On the FAD-binding domain of UDP-N-acetylenolpyruvoylglucosamine reductase from Methylorubrum extorquens, the surface that the binder covers is built mostly of loops, with a few helix residues along its border. The enzyme helps make precursors of the bacterial cell wall. The binder is a nanobody. Structures and outcomes alike are computed, not measured: each effect on binding is inferred from how a structure prediction model rates the interface, and whether any design really binds is unknown.

Target sequence: RVGGPAQVLFSPADEADLSAFLAALDPSVPVTVIGLGSNLIVRDGGIPGVTIRLGGKAFGSVEIDGETIRSGTAVPDMRLAKAAAEASLDGLAFFRGIPGSVGGALRMNAGAHGGETTDVLVEVRGIDRKGEVHRFTHAEMGFRYRHSSAPDDVIFTGATFRGRPGDREAIEAEMERVTAAREAAQPI

Starting binder sequence: QVQLVESGGGLVQAGGSLRLSCAASGRTSDITEMGWFRQAPGKEREFVAAILLSRGRIYYADSVKGRFTISRDNAKNTVYLQMNSLKPEDTAVYYCAALDGNNLLSLGGFEFNYWGQGTQVTVSS

Residues are numbered sequentially along each chain, not by an antibody scheme. The modelled patch is mixed in character. At its aromatic spot, the target's Tyr145, the binder places Phe47, Ala50, Tyr59 and Phe112. Beside it lie two basic target residues: Arg146, paired with binder Glu33, and Arg144, paired with binder Asp62. The target's acidic Glu116 and Asp119 face binder Arg55 and Arg57. In CDR3, binder Gly101 and Asn102 meet the target's His113, while Phe110 covers Met108, Ala110 and Arg146. Substitutions are tried in small groups, and a group is carried forward only if it is predicted to improve on the parent sequence.

Trial 1 makes two substitutions in CDR3, Asn103→Leu and Phe110→Asn. Together they are expected to reduce affinity, so the parent sequence stands. Leu103 gains packing against the target's Ala185, which Asn103 only grazes. Phe110, however, rests on the target's Met108, Ala110 and Arg146, and Asn110 keeps no steady contact there. A small polar side chain is probably a poor substitute for an aromatic ring on this largely nonpolar spot.

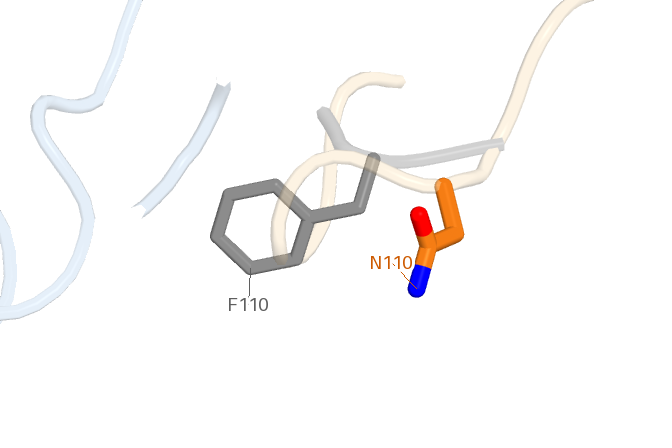
Close-up of Phe110→Asn, with the old side chain in gray and the new one in orange, the old binder laid onto the new pose, and no target residue near enough to be drawn. Here and below, any dashes link polar atoms that lie close in one sampled model; the text follows the consensus of the predictions, so the two can differ.

Trial 2 returns to the starting design with Gly101→Asp, Asn103→Leu and Leu107→Asp, all in CDR3. Predicted binding is stronger, and all three are carried forward. Asp101 packs on the target's Ala112 and His113, and its side chain hydrogen-bonds to the backbone of His113. Leu103 packs on Ala185 and Gln186, while Asp107 stays at the fringe near Pro99, as Leu107 did. The added contacts at 101 and 103 may both contribute, but the trial cannot divide the credit.

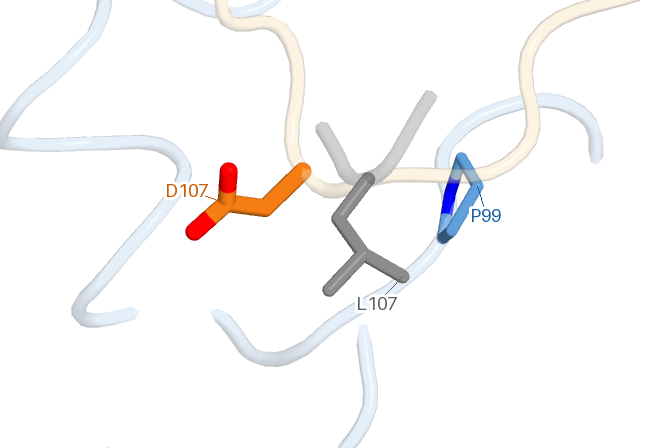
Close-up of Leu107→Asp near the target's Pro99, with the old binder laid onto the new pose.

Trial 3 combines Leu104→Tyr with Asp107→Ile. Predicted binding is much weaker, and neither is kept. In the parent sequence, Leu104 packs on the target's Pro99 and its backbone hydrogen-bonds to Arg182. Tyr104 still covers Pro99 and also touches the Arg182 side of the site, but that backbone bond is gone, as is one from binder Asn102 to Gln186. The larger ring may disturb the loop's backbone; residue 107 remains peripheral either way.

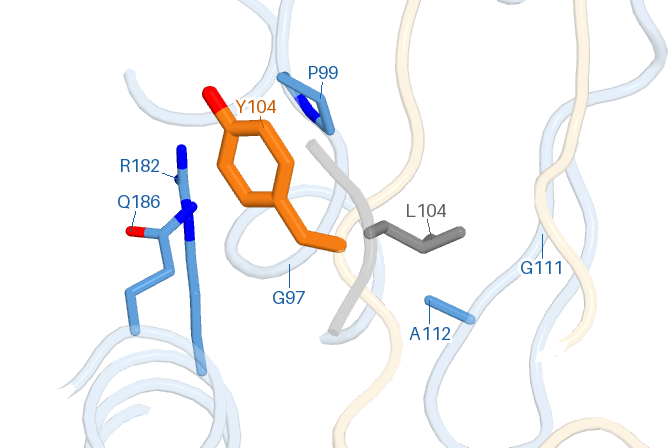
Close-up of Leu104→Tyr among the target's Gly97, Pro99, Gly111, Ala112, Arg182 and Gln186.

Trial 4 pairs Tyr59→Leu in CDR2 with Leu105→Gln in CDR3. The pair is predicted to be strongly deleterious and is dropped. Tyr59 hydrogen-bonds to the target's Asn109 and Glu116 and packs on Glu116, Arg144 and Tyr145; Leu59 retains only the packing on Tyr145. Gln105 does gain a hydrogen bond to Gln186. Leucine has neither a hydroxyl nor a ring, which probably explains much of the lost contact at 59.

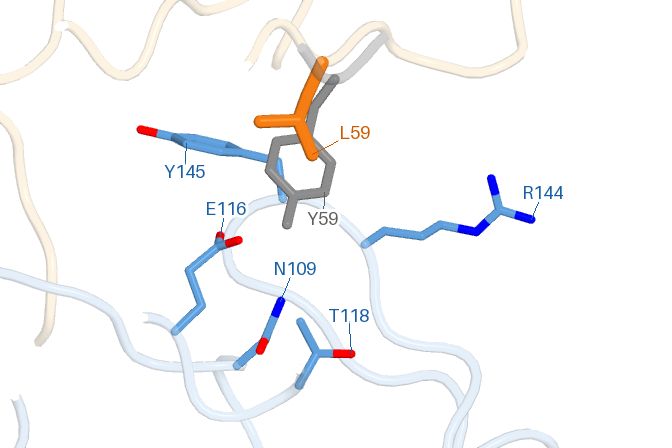
Close-up of Tyr59→Leu beside the target's Asn109, Glu116, Thr118, Arg144 and Tyr145.

Trial 5 enlarges two side chains, with Ala50→Tyr in CDR2 and Leu103→Phe in CDR3. This is expected to hurt binding badly, and the parent sequence is unchanged. There, Ala50 sits against the target's Tyr145, and Leu103 against Ala185 and Gln186. The model finds no dependable placement for the variant, so its new contacts cannot be read. Added bulk at either position could be the difficulty, though the trial does not show which.

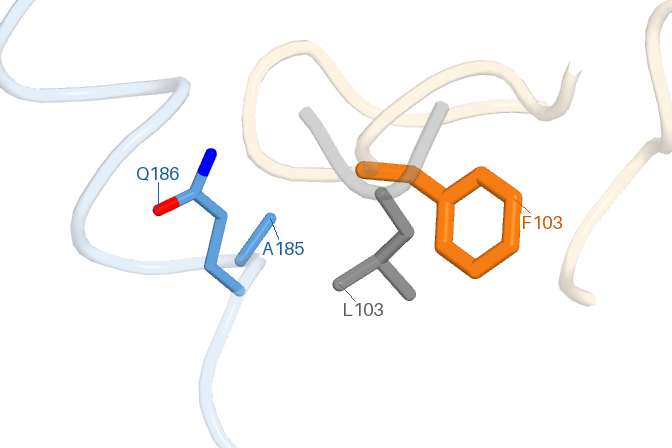
Close-up of Leu103→Phe near the target's Ala185 and Gln186.

Trial 6 changes three CDR3 residues: Asp101→Tyr, Asn102→Val and Leu104→Phe. Affinity is expected to fall sharply, and none is retained. The binder shifts on the target. Tyr101 leaves Ala112 and His113 for Ala185, Val102 loses the contacts of Asn102 with Ala181, Arg182 and Gln186, and Phe104 packs around Pro99 without the backbone bond to Arg182. Replacing two polar side chains with less polar ones and enlarging a third probably suits this loop poorly, but no single change can be blamed.

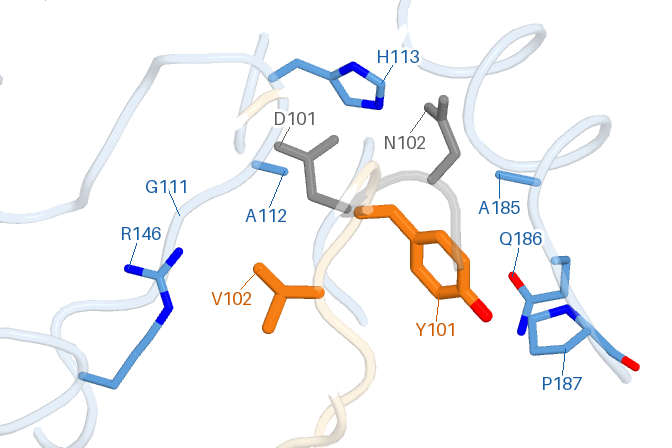
Close-up of Asp101→Tyr and Asn102→Val near the target's Gly111, Ala112, His113, Arg146, Ala185, Gln186 and Pro187.

Trial 7 introduces Leu52→Pro in CDR2 and Asp101→Val in CDR3. The combination is predicted to be severely deleterious, and the parent sequence remains. Its Leu52 packs on the target's Glu116 and Tyr145, and its Asp101 bonds to the backbone of His113. No reliable pose emerges for the variant. Valine cannot form the aspartate's side-chain hydrogen bond, and proline restricts the backbone, so either change could plausibly contribute.

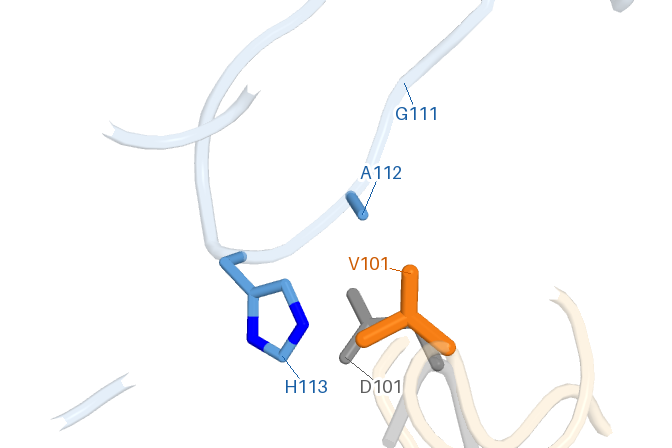
Close-up of Asp101→Val near the target's Gly111, Ala112 and His113, with the variant laid onto the earlier design's pose.

Trial 8 tests Arg55→Tyr in CDR2 alongside Leu105→Lys and Phe110→Met in CDR3. The set is predicted to be neutral and is not adopted. Tyr55 keeps its place on the target's Gly114 but gives up the salt bridges of Arg55 with Glu116 and Asp119. Lys105 stays at the margin near Pro99. Met110 packs on Met108 and Arg146, and being nonpolar it may preserve enough of what Phe110 provides.

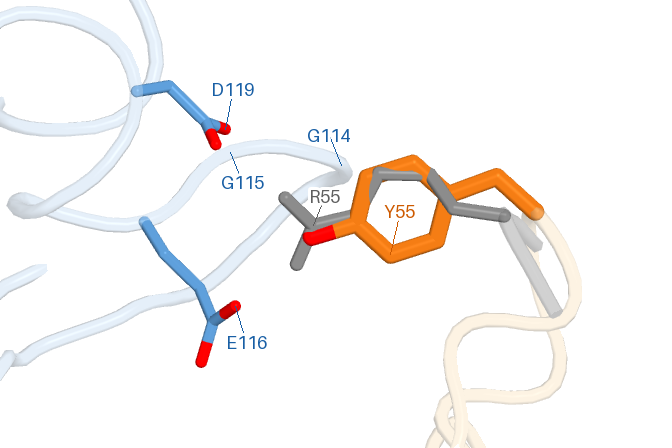
Close-up of Arg55→Tyr near the target's Gly114, Gly115, Glu116 and Asp119.

Trial 9 brings together Leu52→Val, Leu103→Met and Gly109→Asp. Predicted binding is far weaker, and all three are set aside. Val52 merely brushes the target's Glu116 and loses Tyr145, while Met103 only grazes Ala185. Asp109 has no steady contact, and the binder's position shifts. Valine's shorter side chain may reach too little of the surface, but the shift and the three simultaneous changes leave the cause open.

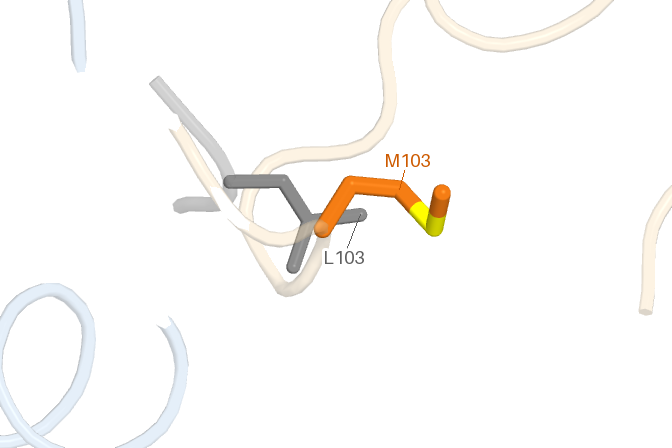
Close-up of Leu103→Met, with the old binder laid onto the new pose and no target residue near enough to be drawn.

Trial 10 alters CDR3 with Ser106→Asp and Phe112→Met. The two are expected to enhance affinity, and both enter the parent sequence. Asp106 sits loosely near the target's Asn39, Pro99 and Gly100, where Ser106 reaches only Pro99. Met112 still packs on Tyr145, so a flexible nonpolar side chain appears to serve there as well as a ring. Binder Phe110 gains Met108 and Ala110 but loses Tyr145. These modest changes do not fully explain the gain.

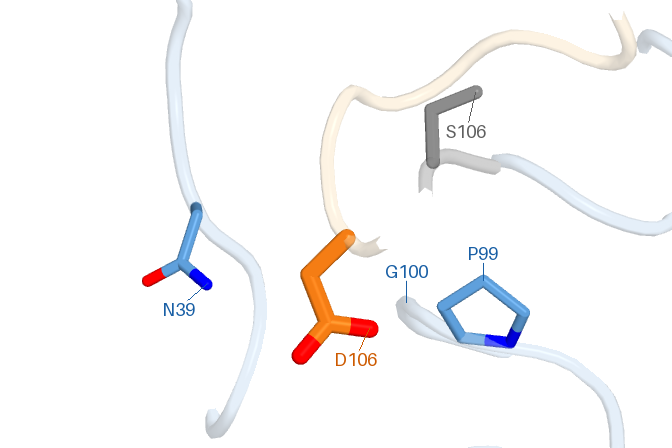
Close-up of Ser106→Asp near the target's Asn39, Pro99 and Gly100.

Trial 11 modifies two basic residues of CDR2, with Arg55→Lys and Arg57→Ser. No real change in affinity is expected, and the parent sequence is kept. Lys55 holds on to Gly114 and the acidic pair, Glu116 and Asp119, on the target. Ser57 loses both of Arg57's salt bridges to that same pair. The positive charge remaining at 55 may make the one at 57 partly redundant.

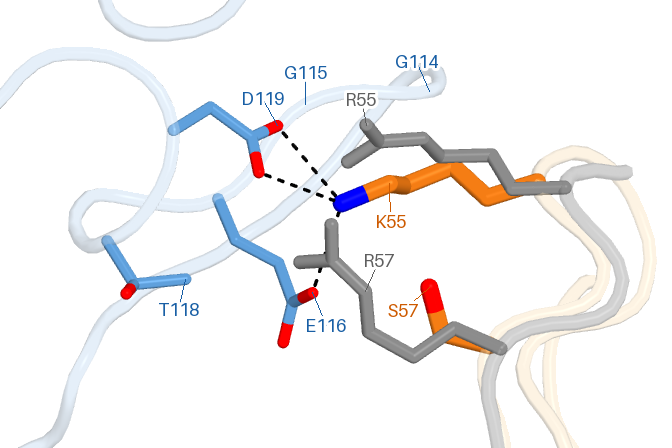
Close-up of Arg55→Lys and Arg57→Ser near the target's Gly114, Gly115, Glu116, Thr118 and Asp119.

Trial 12 trims CDR3 with Leu104→Val and Asp106→Gly. The pair is predicted to be highly deleterious, and the parent sequence holds. Its Leu104 packs on the target's Pro99 and makes backbone hydrogen bonds to Arg182 and Gln186; Val104 keeps none of these steadily. Gly106 also loses the loose contacts of Asp106. The smaller side chain at 104 may anchor the loop less well, although glycine's added flexibility could matter too.

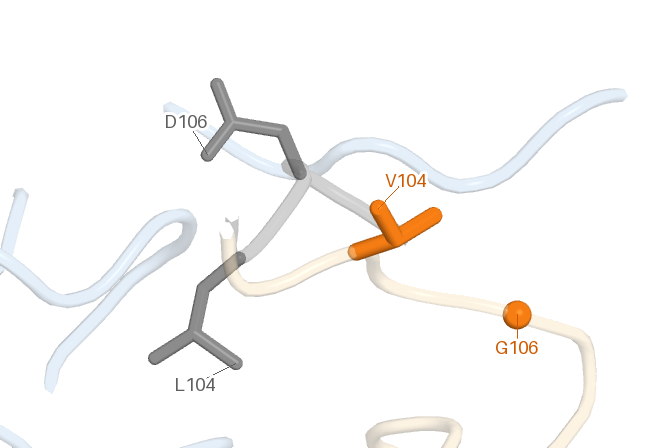
Close-up of Leu104→Val and Asp106→Gly, with the old binder laid onto the new pose and no target residue near enough to be drawn.

Trial 13 joins Tyr59→Asn with Leu104→Ala. Predicted binding is much weaker, and neither substitution is taken up. The parent sequence uses Tyr59 to bond with the target's Asn109 and Glu116 and to cover Arg144 and Tyr145, and Leu104 to cover Pro99. The variant has no trustworthy pose, so its contacts say nothing. Both replacements remove nonpolar surface, which is a likely but unseparated cause.

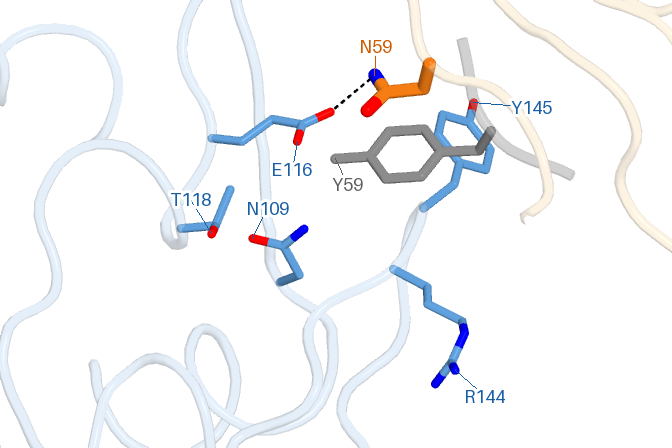
Close-up of Tyr59→Asn near the target's Asn109, Glu116, Thr118, Arg144 and Tyr145.

Trial 14 uses Leu104→Ala again, now with Arg55→Pro. Affinity is expected to be reduced, and the parent sequence stays. Pro55 still packs on the target's Gly114 but loses the salt bridge to Asp119. Ala104 keeps Pro99 and both backbone hydrogen bonds, to Arg182 and Gln186. Its smaller side chain may bury less surface, but the contacts give no clear account of the loss.

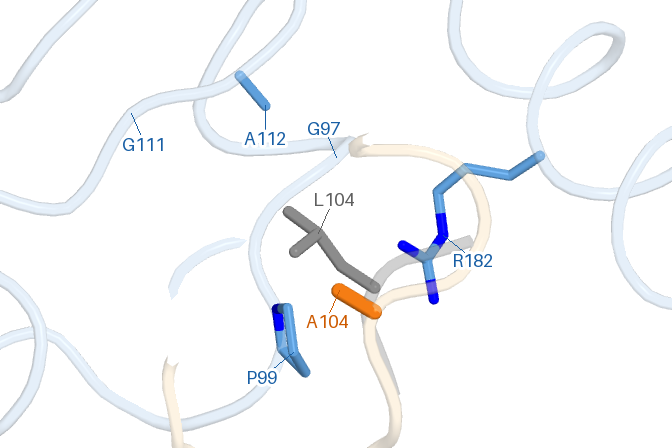
Close-up of Leu104→Ala near the target's Gly97, Pro99, Gly111, Ala112 and Arg182.

Trial 15 puts two aromatic residues into CDR3, Asn102→Tyr and Leu104→Phe. This is expected to hurt binding greatly, and both are discarded. The binder moves. Tyr102 abandons the target's Ala181 and Gln186 for the area around Ile98, Pro99, Ala110 and Gly111, while Phe104 keeps Pro99 but loses its backbone bonds. Asp101 also gives up His113. Two bulky rings probably cannot be accommodated without displacing the loop.

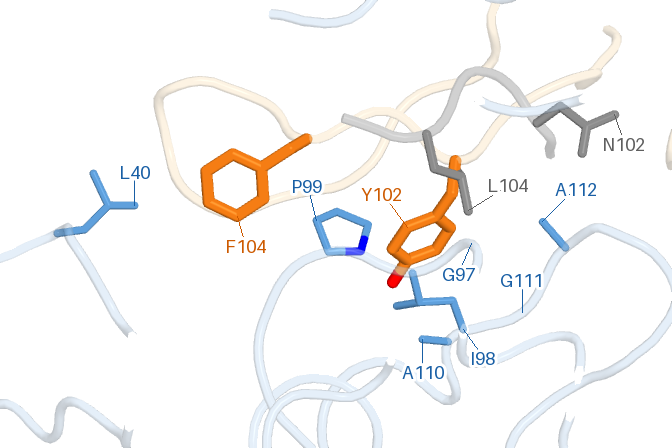
Close-up of Asn102→Tyr and Leu104→Phe near the target's Leu40, Gly97, Ile98, Pro99, Ala110, Gly111 and Ala112, with the old binder laid onto the new pose.

Trial 16 substitutes two CDR2 residues, Leu52→Met and Arg57→Tyr. Together they are predicted to be strongly deleterious, and the parent sequence is unaltered. Met52 packs on the target's Tyr145 but no longer on Glu116. Tyr57 exchanges salt bridges with Glu116 and Asp119 for packing on the first and a hydrogen bond to the second. Since Ser57 is tolerated in trial 11, lost charge at 57 is a weak explanation on its own; Met52 or the bulk of Tyr57 may matter more.

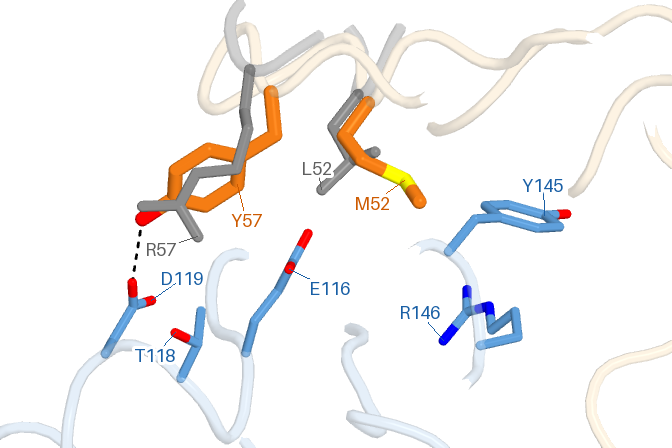
Close-up of Leu52→Met and Arg57→Tyr near the target's Glu116, Thr118, Asp119, Tyr145 and Arg146.

Trial 17 combines Glu33→Asp in CDR1 with Ser54→Lys in CDR2. Predicted binding is stronger, and both join the parent sequence. Asp33 keeps the hydrogen bond to the target's Tyr145 and the salt bridge with Arg146, and now also packs on Tyr145. Lys54 remains at the edge, near His113 and Gly114. Binder Asn102 gains a hydrogen bond to His113 and a backbone one to Arg182. The shorter acid may fit more closely, but the two substitutions are not separated.

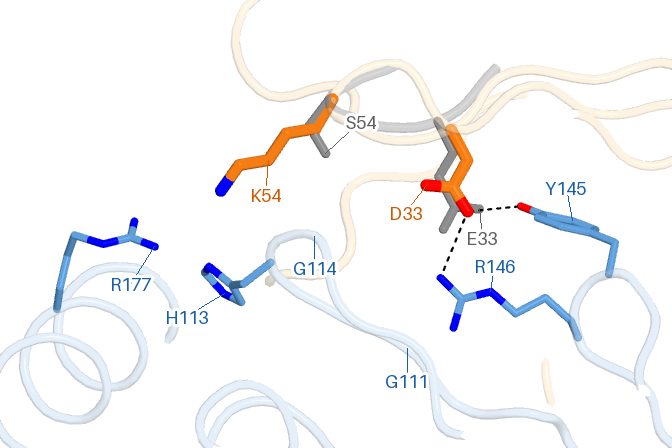
Close-up of Glu33→Asp and Ser54→Lys near the target's Gly111, His113, Gly114, Tyr145, Arg146 and Arg177.

Trial 18 tries Leu52→Gln and Tyr59→Phe in CDR2. Affinity is expected to drop severely, and the parent sequence stands. Gln52 forms a hydrogen bond to the target's Glu116 but loses its packing there and on Tyr145. Phe59 still covers Arg144 and Tyr145, yet without a hydroxyl it loses the hydrogen bonds to Asn109 and Glu116. Both the nonpolar contact at 52 and the hydroxyl at 59 may therefore matter.

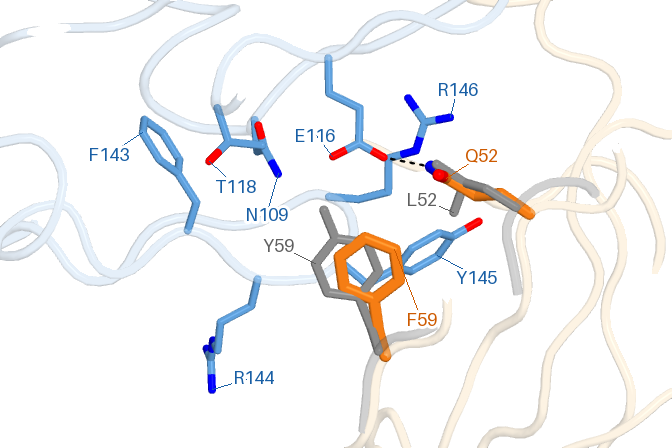
Close-up of Tyr59→Phe and Leu52→Gln near the target's Asn109, Glu116, Thr118, Phe143, Arg144, Tyr145 and Arg146.

The best design overall is the parent sequence left by trial 17. It carries Asp33, Lys54, Asp101, Leu103, Asp106, Asp107 and Met112, and its predicted binding is far stronger than that of the starting design.

Final binder sequence: QVQLVESGGGLVQAGGSLRLSCAASGRTSDITDMGWFRQAPGKEREFVAAILLKRGRIYYADSVKGRFTISRDNAKNTVYLQMNSLKPEDTAVYYCAALDDNLLLDDGGFEMNYWGQGTQVTVSS

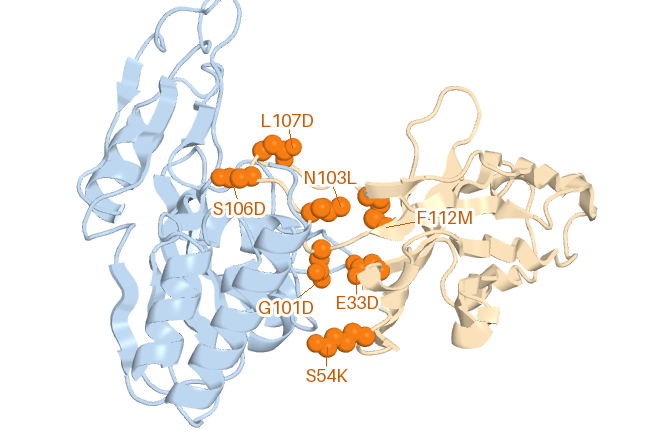
The whole final complex, with the target in pale blue, the binder in pale orange, and the side chains that differ from the start shown as orange spheres.

What the predictions favor is a binder that matches each part of this mixed patch. Around the target's Tyr145 and Glu116, they favor leucine at 52 and tyrosine at 59: every replacement tried at either position belongs to a group with much weaker predicted binding, though never alone. Position 33 suits an acid facing Arg146, and aspartate arrives there in a favorable pair. Positions 110 and 112 appear to want nonpolar side chains. Methionine is accepted at both, while asparagine at 110 appears in a weaker pair.

In CDR3, leucine at 104 looks important beside the target's Pro99, since valine, alanine, tyrosine and phenylalanine all occur in losing groups. Aspartate at 101, asparagine at 102 and leucine at 103 are also favored over the alternatives tried against the improved parent sequences, again without isolated tests. The basic residues at 55 and 57 face acidic Glu116 and Asp119, yet they appear more adaptable: tyrosine or lysine at 55 and serine at 57 occur in neutral groups. The predictions advise against extra bulk at 50, 102 and 104, and against giving up nonpolar contact at 52, with the caution that each of these warnings comes from substitutions made together.